Student: What surface does this nanobody cover on its target, the Bacteroidota immunity protein Imm1?

The target sequence is MIGAQFLIEDFKSDSNINDYKPYFLDYEANINEYSNSGYFEYKNEEGGDITLFFVAVNGKFSLRYDDNIPNSSSEPSYYSIGNPDSINQIIDAGDENMIPLGSLLDADTAWLVINEFFEHPKQKSTSIKWVNAEQLDWDGVE

The starting nanobody is QVQLVESGGGLVQAEGSLRLSCLVSGDKFSFYTKGWYRQAPGKQREFVARILWNGYTTYADSVRGRFTISKDNSKKTLYLQMGSLQPEDTAVYYCRLSNGRSYWGQGTQVTVSS

A model of the two together, with the target as the first chain:
Amino acid sequence: MIGAQFLIEDFKSDSNINDYKPYFLDYEANINEYSNSGYFEYKNEEGGDITLFFVAVNGKFSLRYDDNIPNSSSEPSYYSIGNPDSINQIIDAGDENMIPLGSLLDADTAWLVINEFFEHPKQKSTSIKWVNAEQLDWDGVE
Amino acid sequence: QVQLVESGGGLVQAEGSLRLSCLVSGDKFSFYTKGWYRQAPGKQREFVARILWNGYTTYADSVRGRFTISKDNSKKTLYLQMGSLQPEDTAVYYCRLSNGRSYWGQGTQVTVSS
Repeated sequence: MIGAQFLIEDFKSDSNINDYKPYFLDYEANINEYSNSGYFEYKNEEGGDITLFFVAVNGKFSLRYDDNIPNSSSEPSYYSIGNPDSINQIIDAGDENMIPLGSLLDADTAWLVINEFFEHPKQKSTSIKWVNAEQLDWDGVE
Repeated sequence: QVQLVESGGGLVQAEGSLRLSCLVSGDKFSFYTKGWYRQAPGKQREFVARILWNGYTTYADSVRGRFTISKDNSKKTLYLQMGSLQPEDTAVYYCRLSNGRSYWGQGTQVTVSS
């Protein structure tokens, strides 16, 4: 069961992936003037959660995979890699939501990763490359 | 729903110190960008300090070296340690959370007397 906080909508604990498809695959027709972000969440019965955050920029999408399973000694966060040449260029994606420019994926690729999250959230997607957020250069942020 | 409550404001003499707190209710505290803003009478609200979800901090030039932003994820609390306070720091201080949606507290008054 995947929860979702989608754009300006209230959190839904039992979300339907089909409700979100138009935003990712037909972005121009579904732009929201008040928000460009949200997250999908898997909570397991033993505690902890796994969260996939998204941020939209001009029809491309940055994804961040956060793994907070309680038996972990760390709380790793991973950004998608779309363009490795700009992965250390941190930008403001709106309202001080800072992301790596190189984390932006094409819509079809982002949607594939989101589908994989809904089907097997405990496995970070192998359809793209990821970078540990701690390895990025945040010094250039404002 | 996310709710923010500031505390720790008050009256303090110049060169004094205060510690502001912002208690957050709701999920995902650790993942938000967190910040402090302030508004003096008759002025626009201005940025003071920000801490990203990963701990990286940014300060306005006017407070750099005097103020320190920090967080405690387990207590869902954001802090602003203010030192070497001057009358120009007098304002209502607001905490903010953001993940592309902004949430604001009601503010806490800080008054610095000369």

Tutor: It covers several strands, the neighbouring loops and a little helix, a surface with acidic residues such as Asp95 and Glu96 and aromatic ones such as Phe53 and Trp138. All structures and outcomes here are computed, not measured. Numbering runs sequentially along each chain, without an antibody scheme. Each variant is built on the parent, the best design so far.

Student: Binder Ser98, in CDR3, hydrogen-bonds to the backbone of target Asp95. Can the S98D variant out-bind the parent?

Tutor: No, it is predicted to fall short. No reliable binding pose emerges, but a carboxylate beside the target's Asp95 and Glu96 would probably be repelled.

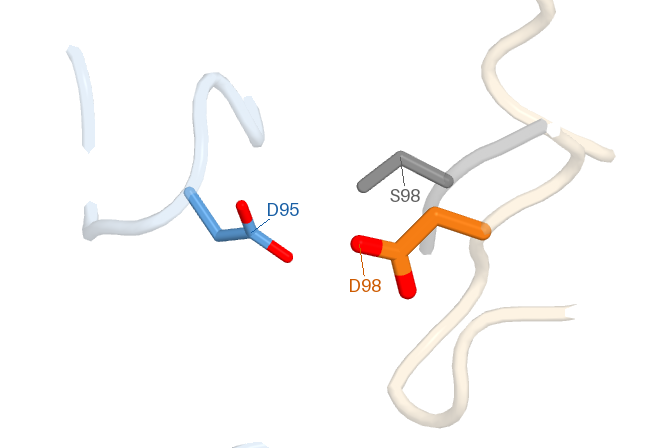
S98D beside target Asp95, with the old side chain gray, the new one orange and target residues blue. Dashes in these pictures mark polar contacts in a single prediction; the discussion ignores those that don't recur across predictions.

Student: S98A removes that serine's hydroxyl. Does binding rise?

Tutor: No, predicted binding stays about flat, so serine remains. Alanine only grazes target Asp95, while binder Thr33 gains a hydrogen bond to the target's Glu96 backbone, which may compensate.

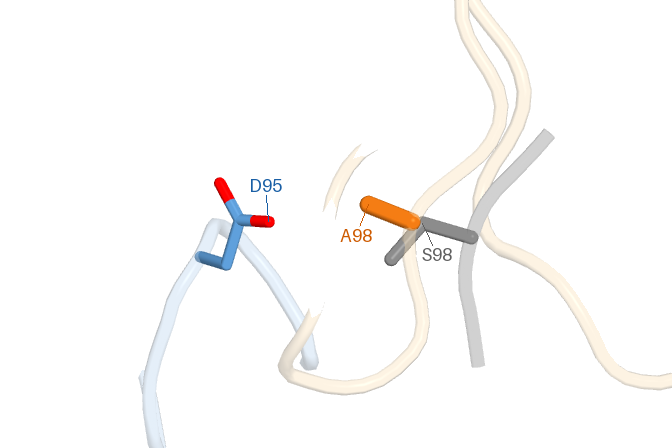
S98A beside target Asp95.

Student: Binder Arg96, in CDR3, forms salt bridges with target Asp95 and Glu96. Does R96Q loosen the hold?

Tutor: No, the modelled hold is essentially unaffected, and the parent stays. Glutamine hardly reaches either acid, so the contacts don't explain the tie.

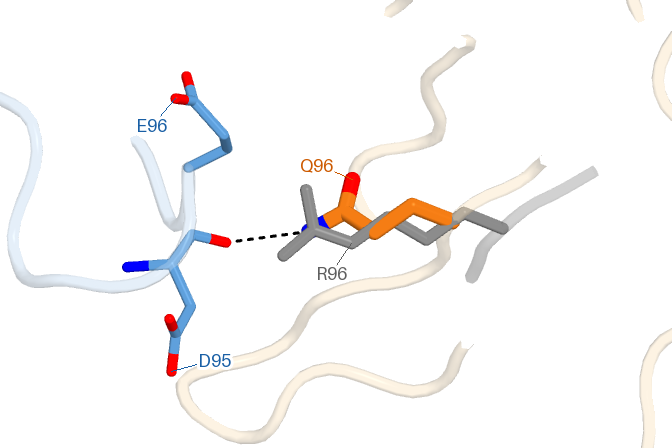
R96Q with target Asp95 and Glu96.

Student: Binder Phe31, in CDR1, rests against target Phe53, Asp66 and Asn68. How would F31V change the interaction?

Tutor: It is expected to change little, and the edit isn't kept. Valine makes no lasting contact, but binder Arg101 gains a hydrogen bond to the target's Ile8 backbone, perhaps offsetting the lost ring.

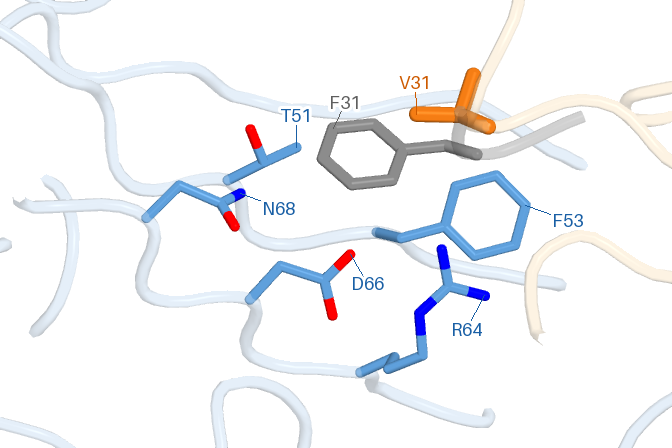
F31V near target Phe53, Asp66 and Asn68.

Student: Back at binder Ser98 and its bond to the target's Asp95 backbone, how does S98Y change affinity?

Tutor: It lowers predicted affinity, leaving no dependable pose. Since alanine is tolerated, the ring is probably too bulky here.

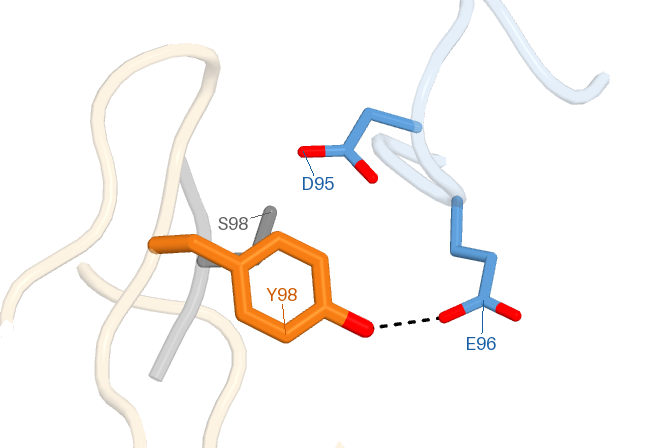
S98Y beside target Asp95 and Glu96.

Student: F31E puts an acid where the binder's ring meets target Phe53, Asp66 and Asn68. Can this variant beat the parent?

Tutor: No, its computed binding is weaker and its placement uncertain. Valine shows that the ring can be spared, so the likely trouble is negative charge near target Asp66.

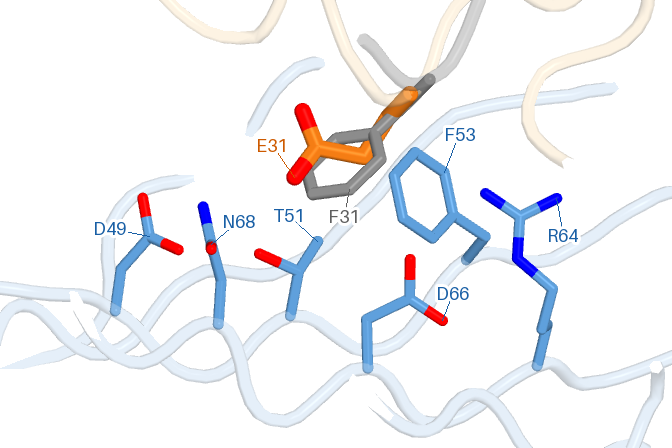
F31E near target Asp49, Phe53, Asp66 and Asn68.

Student: Binder Trp53, in CDR2, lies against target Arg64, Ser77, Tyr79 and Ala133. Does binding rise after W53L?

Tutor: No, it is predicted to fall, and no clear pose is found. Leucine probably cannot span the patch that the broad indole covers.

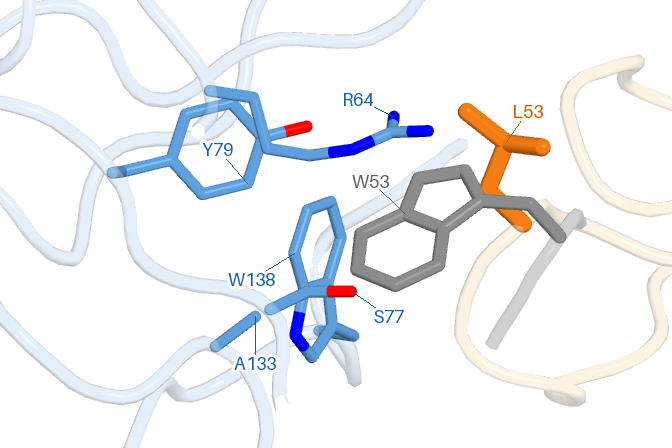
W53L laid onto the parent's pose, near target Arg64, Ser77, Tyr79 and Ala133.

Student: Binder Tyr56, in CDR2, touches target Trp138, Asp139 and Val141, and hydrogen-bonds to the backbone of the first two. Does Y56W reduce the hold?

Tutor: Yes, the modelled hold is reduced, with no trustworthy pose. Tryptophan lacks the hydroxyl and may be too large to fit against this loop.

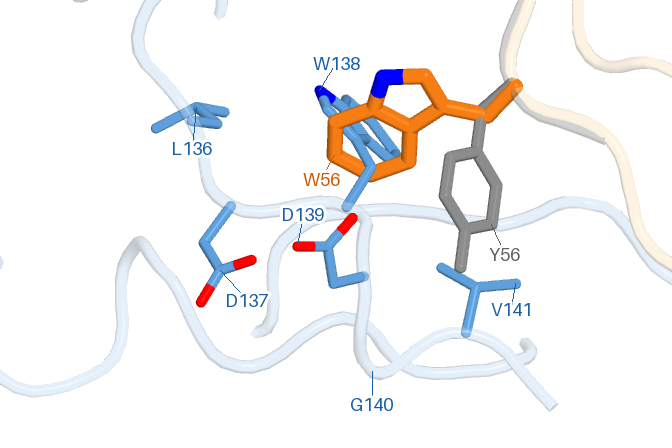
Y56W laid onto the parent's pose, near target Trp138, Asp139 and Val141.

Student: Binder Lys28, in CDR1, forms salt bridges with target Glu41 and Asp49, hydrogen-bonds to Thr51 and leans on Tyr39. How would K28Y change the interaction?

Tutor: The prediction is that it would weaken it. The new contacts are uncertain, but a neutral ring cannot replace the salt bridges, which probably explains the loss.

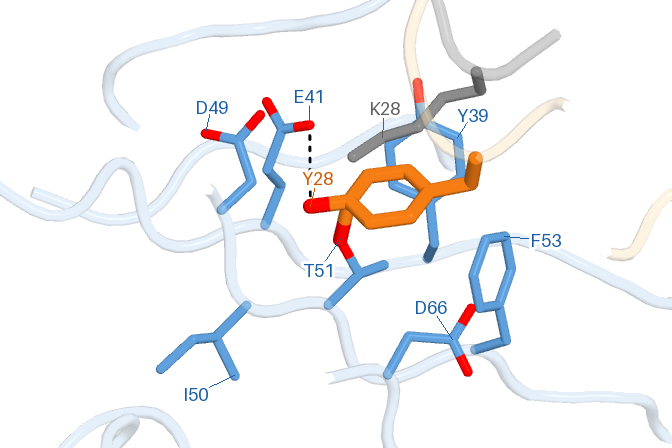
K28Y among target Tyr39, Glu41, Asp49 and Thr51.

Student: Y56H puts a smaller ring where the binder's tyrosine meets target Trp138, Asp139 and Val141. How does affinity change?

Tutor: Predicted affinity rises, and this variant becomes the parent. Histidine touches all three and keeps the backbone bond to Trp138, though not to Asp139. Binder Thr33 also gains a hydrogen bond to the target's Glu96 backbone. A compact polar ring may let the binder seat better.

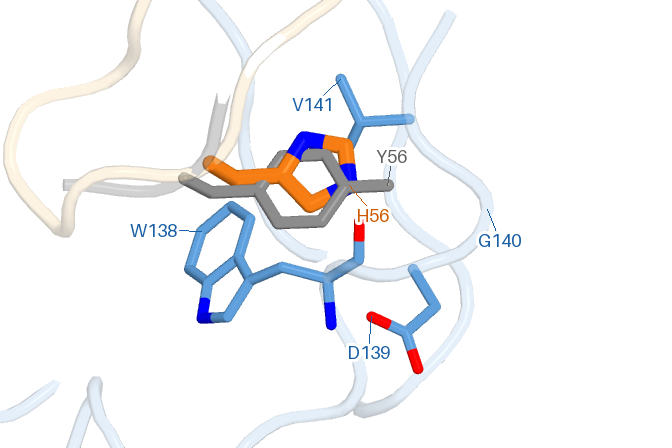
Y56H against target Trp138, Asp139 and Val141.

Student: Binder Leu52, in CDR2, now nestles against target Met98, Trp138 and Val141. Can the L52F variant out-bind this parent?

Tutor: No, it is predicted to fall short. Phenylalanine keeps Met98 and Val141 but loses Trp138. Elsewhere, binder Lys28 gains packing against target Glu41, and binder Arg96 loses a bond to the target's Asp95 backbone. The rigid ring seems to suit this hydrophobic patch less well.

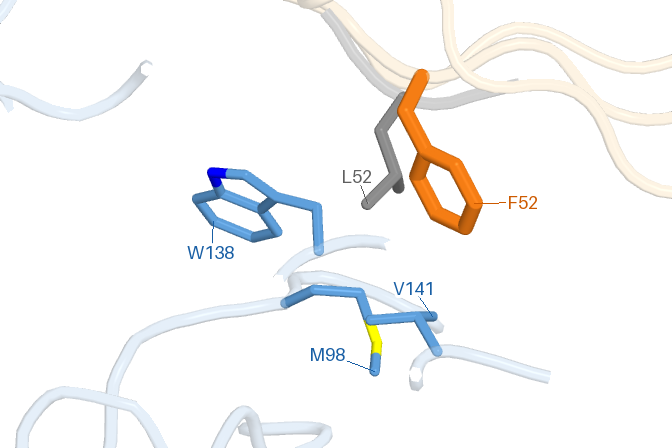
L52F among target Met98, Trp138 and Val141.

Student: Binder His56 bonds to the target's Trp138 backbone and lies along that loop. Does binding rise after H56V?

Tutor: No, computed binding falls steeply, and the pose is unresolved. Valine's short side chain cannot hydrogen-bond, suggesting that this position needs reach and polarity as well as modest size.

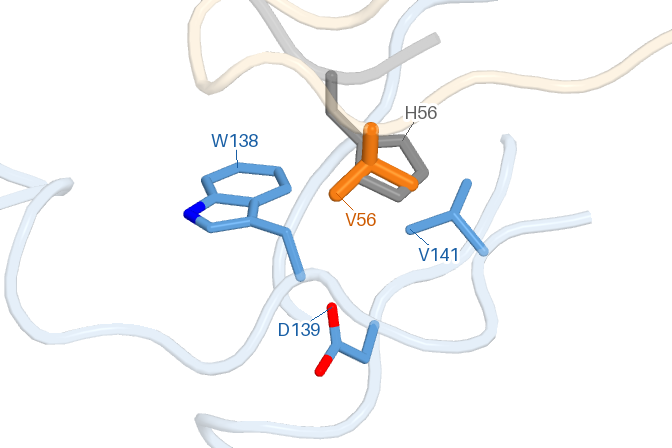
H56V beside target Trp138, Asp139 and Val141.

Student: In this parent, binder Arg96 pairs with target Asp95 and Glu96 and also bonds to the Asp95 backbone. Does R96Q reduce the hold here?

Tutor: Yes, the predicted hold is greatly reduced, with no reliable pose. The same edit ties before Y56H, so the His56 parent may depend more on arginine's charge and extra bond. Tolerance in one parent need not carry over to another.

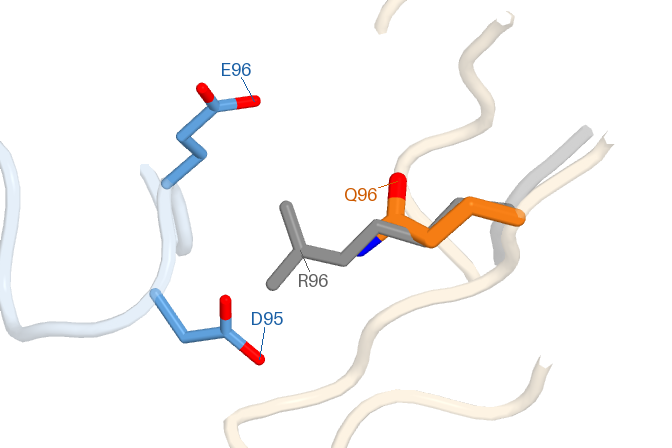
R96Q in the His56 parent, with target Asp95 and Glu96.

Student: Binder Ser102, in CDR3, hydrogen-bonds to target Asp95. How would S102N change the interaction?

Tutor: It is expected to strengthen it, and the edit is carried forward. Asparagine keeps the bond and also presses against Asp95, although binder Trp53 loses touch with target Ser77. The longer amide probably fits the acid more closely.

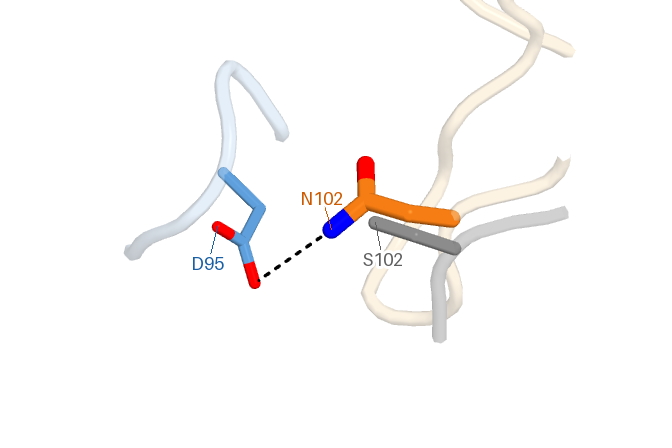
S102N beside target Asp95.

Student: Binder Asn99, in CDR3, hydrogen-bonds through its backbone to target Ser37 and Asn97. How does N99S change affinity?

Tutor: It raises predicted affinity greatly, giving a new parent. Ser99 makes a backbone-to-backbone bond with target Asp95, bonds to the Glu96 backbone and rests on Asn97. Binder Ser98 gains a bond to target Glu96, while it and binder Arg96 release the Asp95 backbone. The smaller residue may let CDR3 settle better against the acidic loop.

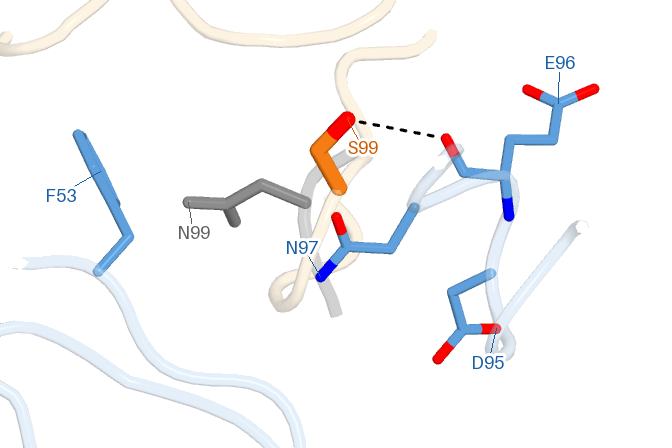
N99S with target Asp95, Glu96 and Asn97.

Student: Binder Arg101, in CDR3, hydrogen-bonds to the target's Leu7 backbone. Can the R101T variant out-bind the parent?

Tutor: No, it is predicted to fall far short. Threonine bonds to target Ser35 instead. Binder Ser98 and Ser99 lose their new bonds and return to the target's Asp95 backbone and Ser37, respectively, while binder Trp53 regains target Ser77. Arginine's long reach may hold CDR3 in its favorable arrangement.

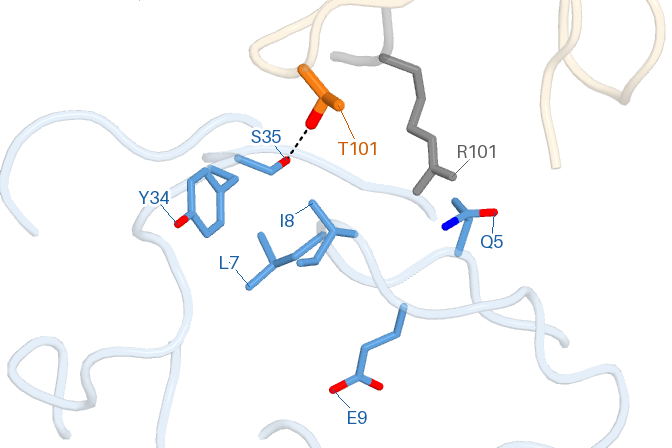
R101T near target Leu7, Ile8, Glu9 and Ser35.

Student: Binder Trp53 now contacts target Arg64, Ala133, Glu134 and Trp138. Does binding rise after W53F?

Tutor: No, modelled binding falls. Phenylalanine trades target Glu134 for Tyr79 and keeps the rest, while binder Arg101 moves its bond from the target's Leu7 backbone to that of Glu9. As with leucine, a smaller side chain probably fills this site less well.

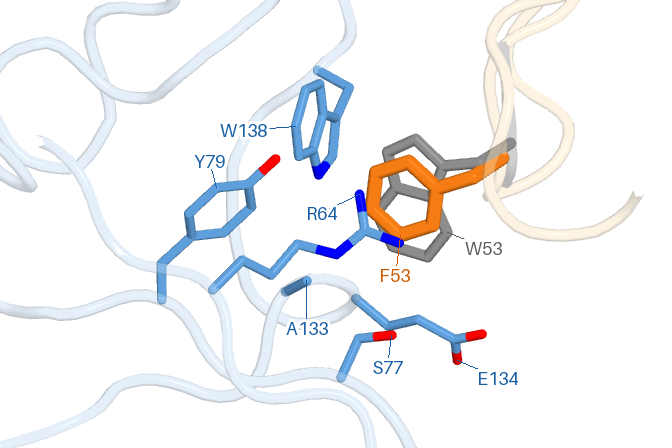
W53F among target Arg64, Tyr79, Ala133, Glu134 and Trp138.

Student: Which design is best overall?

Tutor: The one carrying Y56H, S102N and N99S. It is predicted to bind far better than the starting nanobody, and its interface is modelled with confidence.

Its sequence is QVQLVESGGGLVQAEGSLRLSCLVSGDKFSFYTKGWYRQAPGKQREFVARILWNGHTTYADSVRGRFTISKDNSKKTLYLQMGSLQPEDTAVYYCRLSSGRNYWGQGTQVTVSS

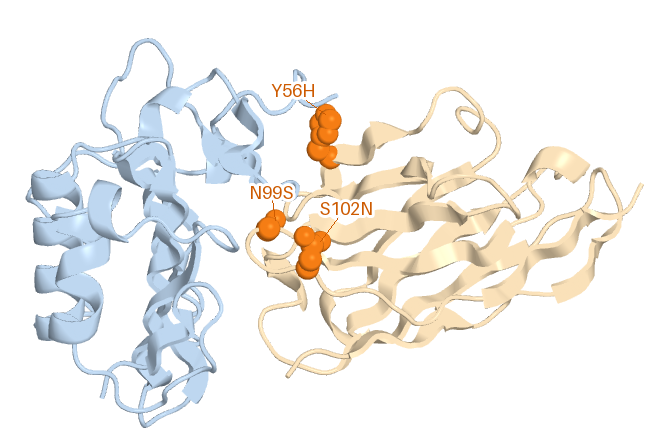
The final complex, with the target pale blue, the binder pale orange and the side chains from Y56H, N99S and S102N as orange spheres.

Student: What does this target want from a binder?

Tutor: The predictions favor positive charges and hydrogen-bond donors facing its acids. Binder Lys28 pairs with target Glu41 and Asp49. Binder Arg50 and Arg96 pair with target Glu96, and binder Thr33, Tyr37, Ser98, Ser99 and Asn102 hydrogen-bond to that same acidic loop. Binder Arg101 reaches across to the target's Leu7 backbone.

Around target Trp138, they favor a closely fitted CDR2, with leucine at 52, a broad tryptophan at 53 and a compact, hydrogen-bonding histidine at 56.

In the binder, they disfavor acids at 31 and 98, bulky rings at 52 and 98, smaller residues at 53, tryptophan or valine at 56, and giving up the long, positive side chains at 28, 96 and 101.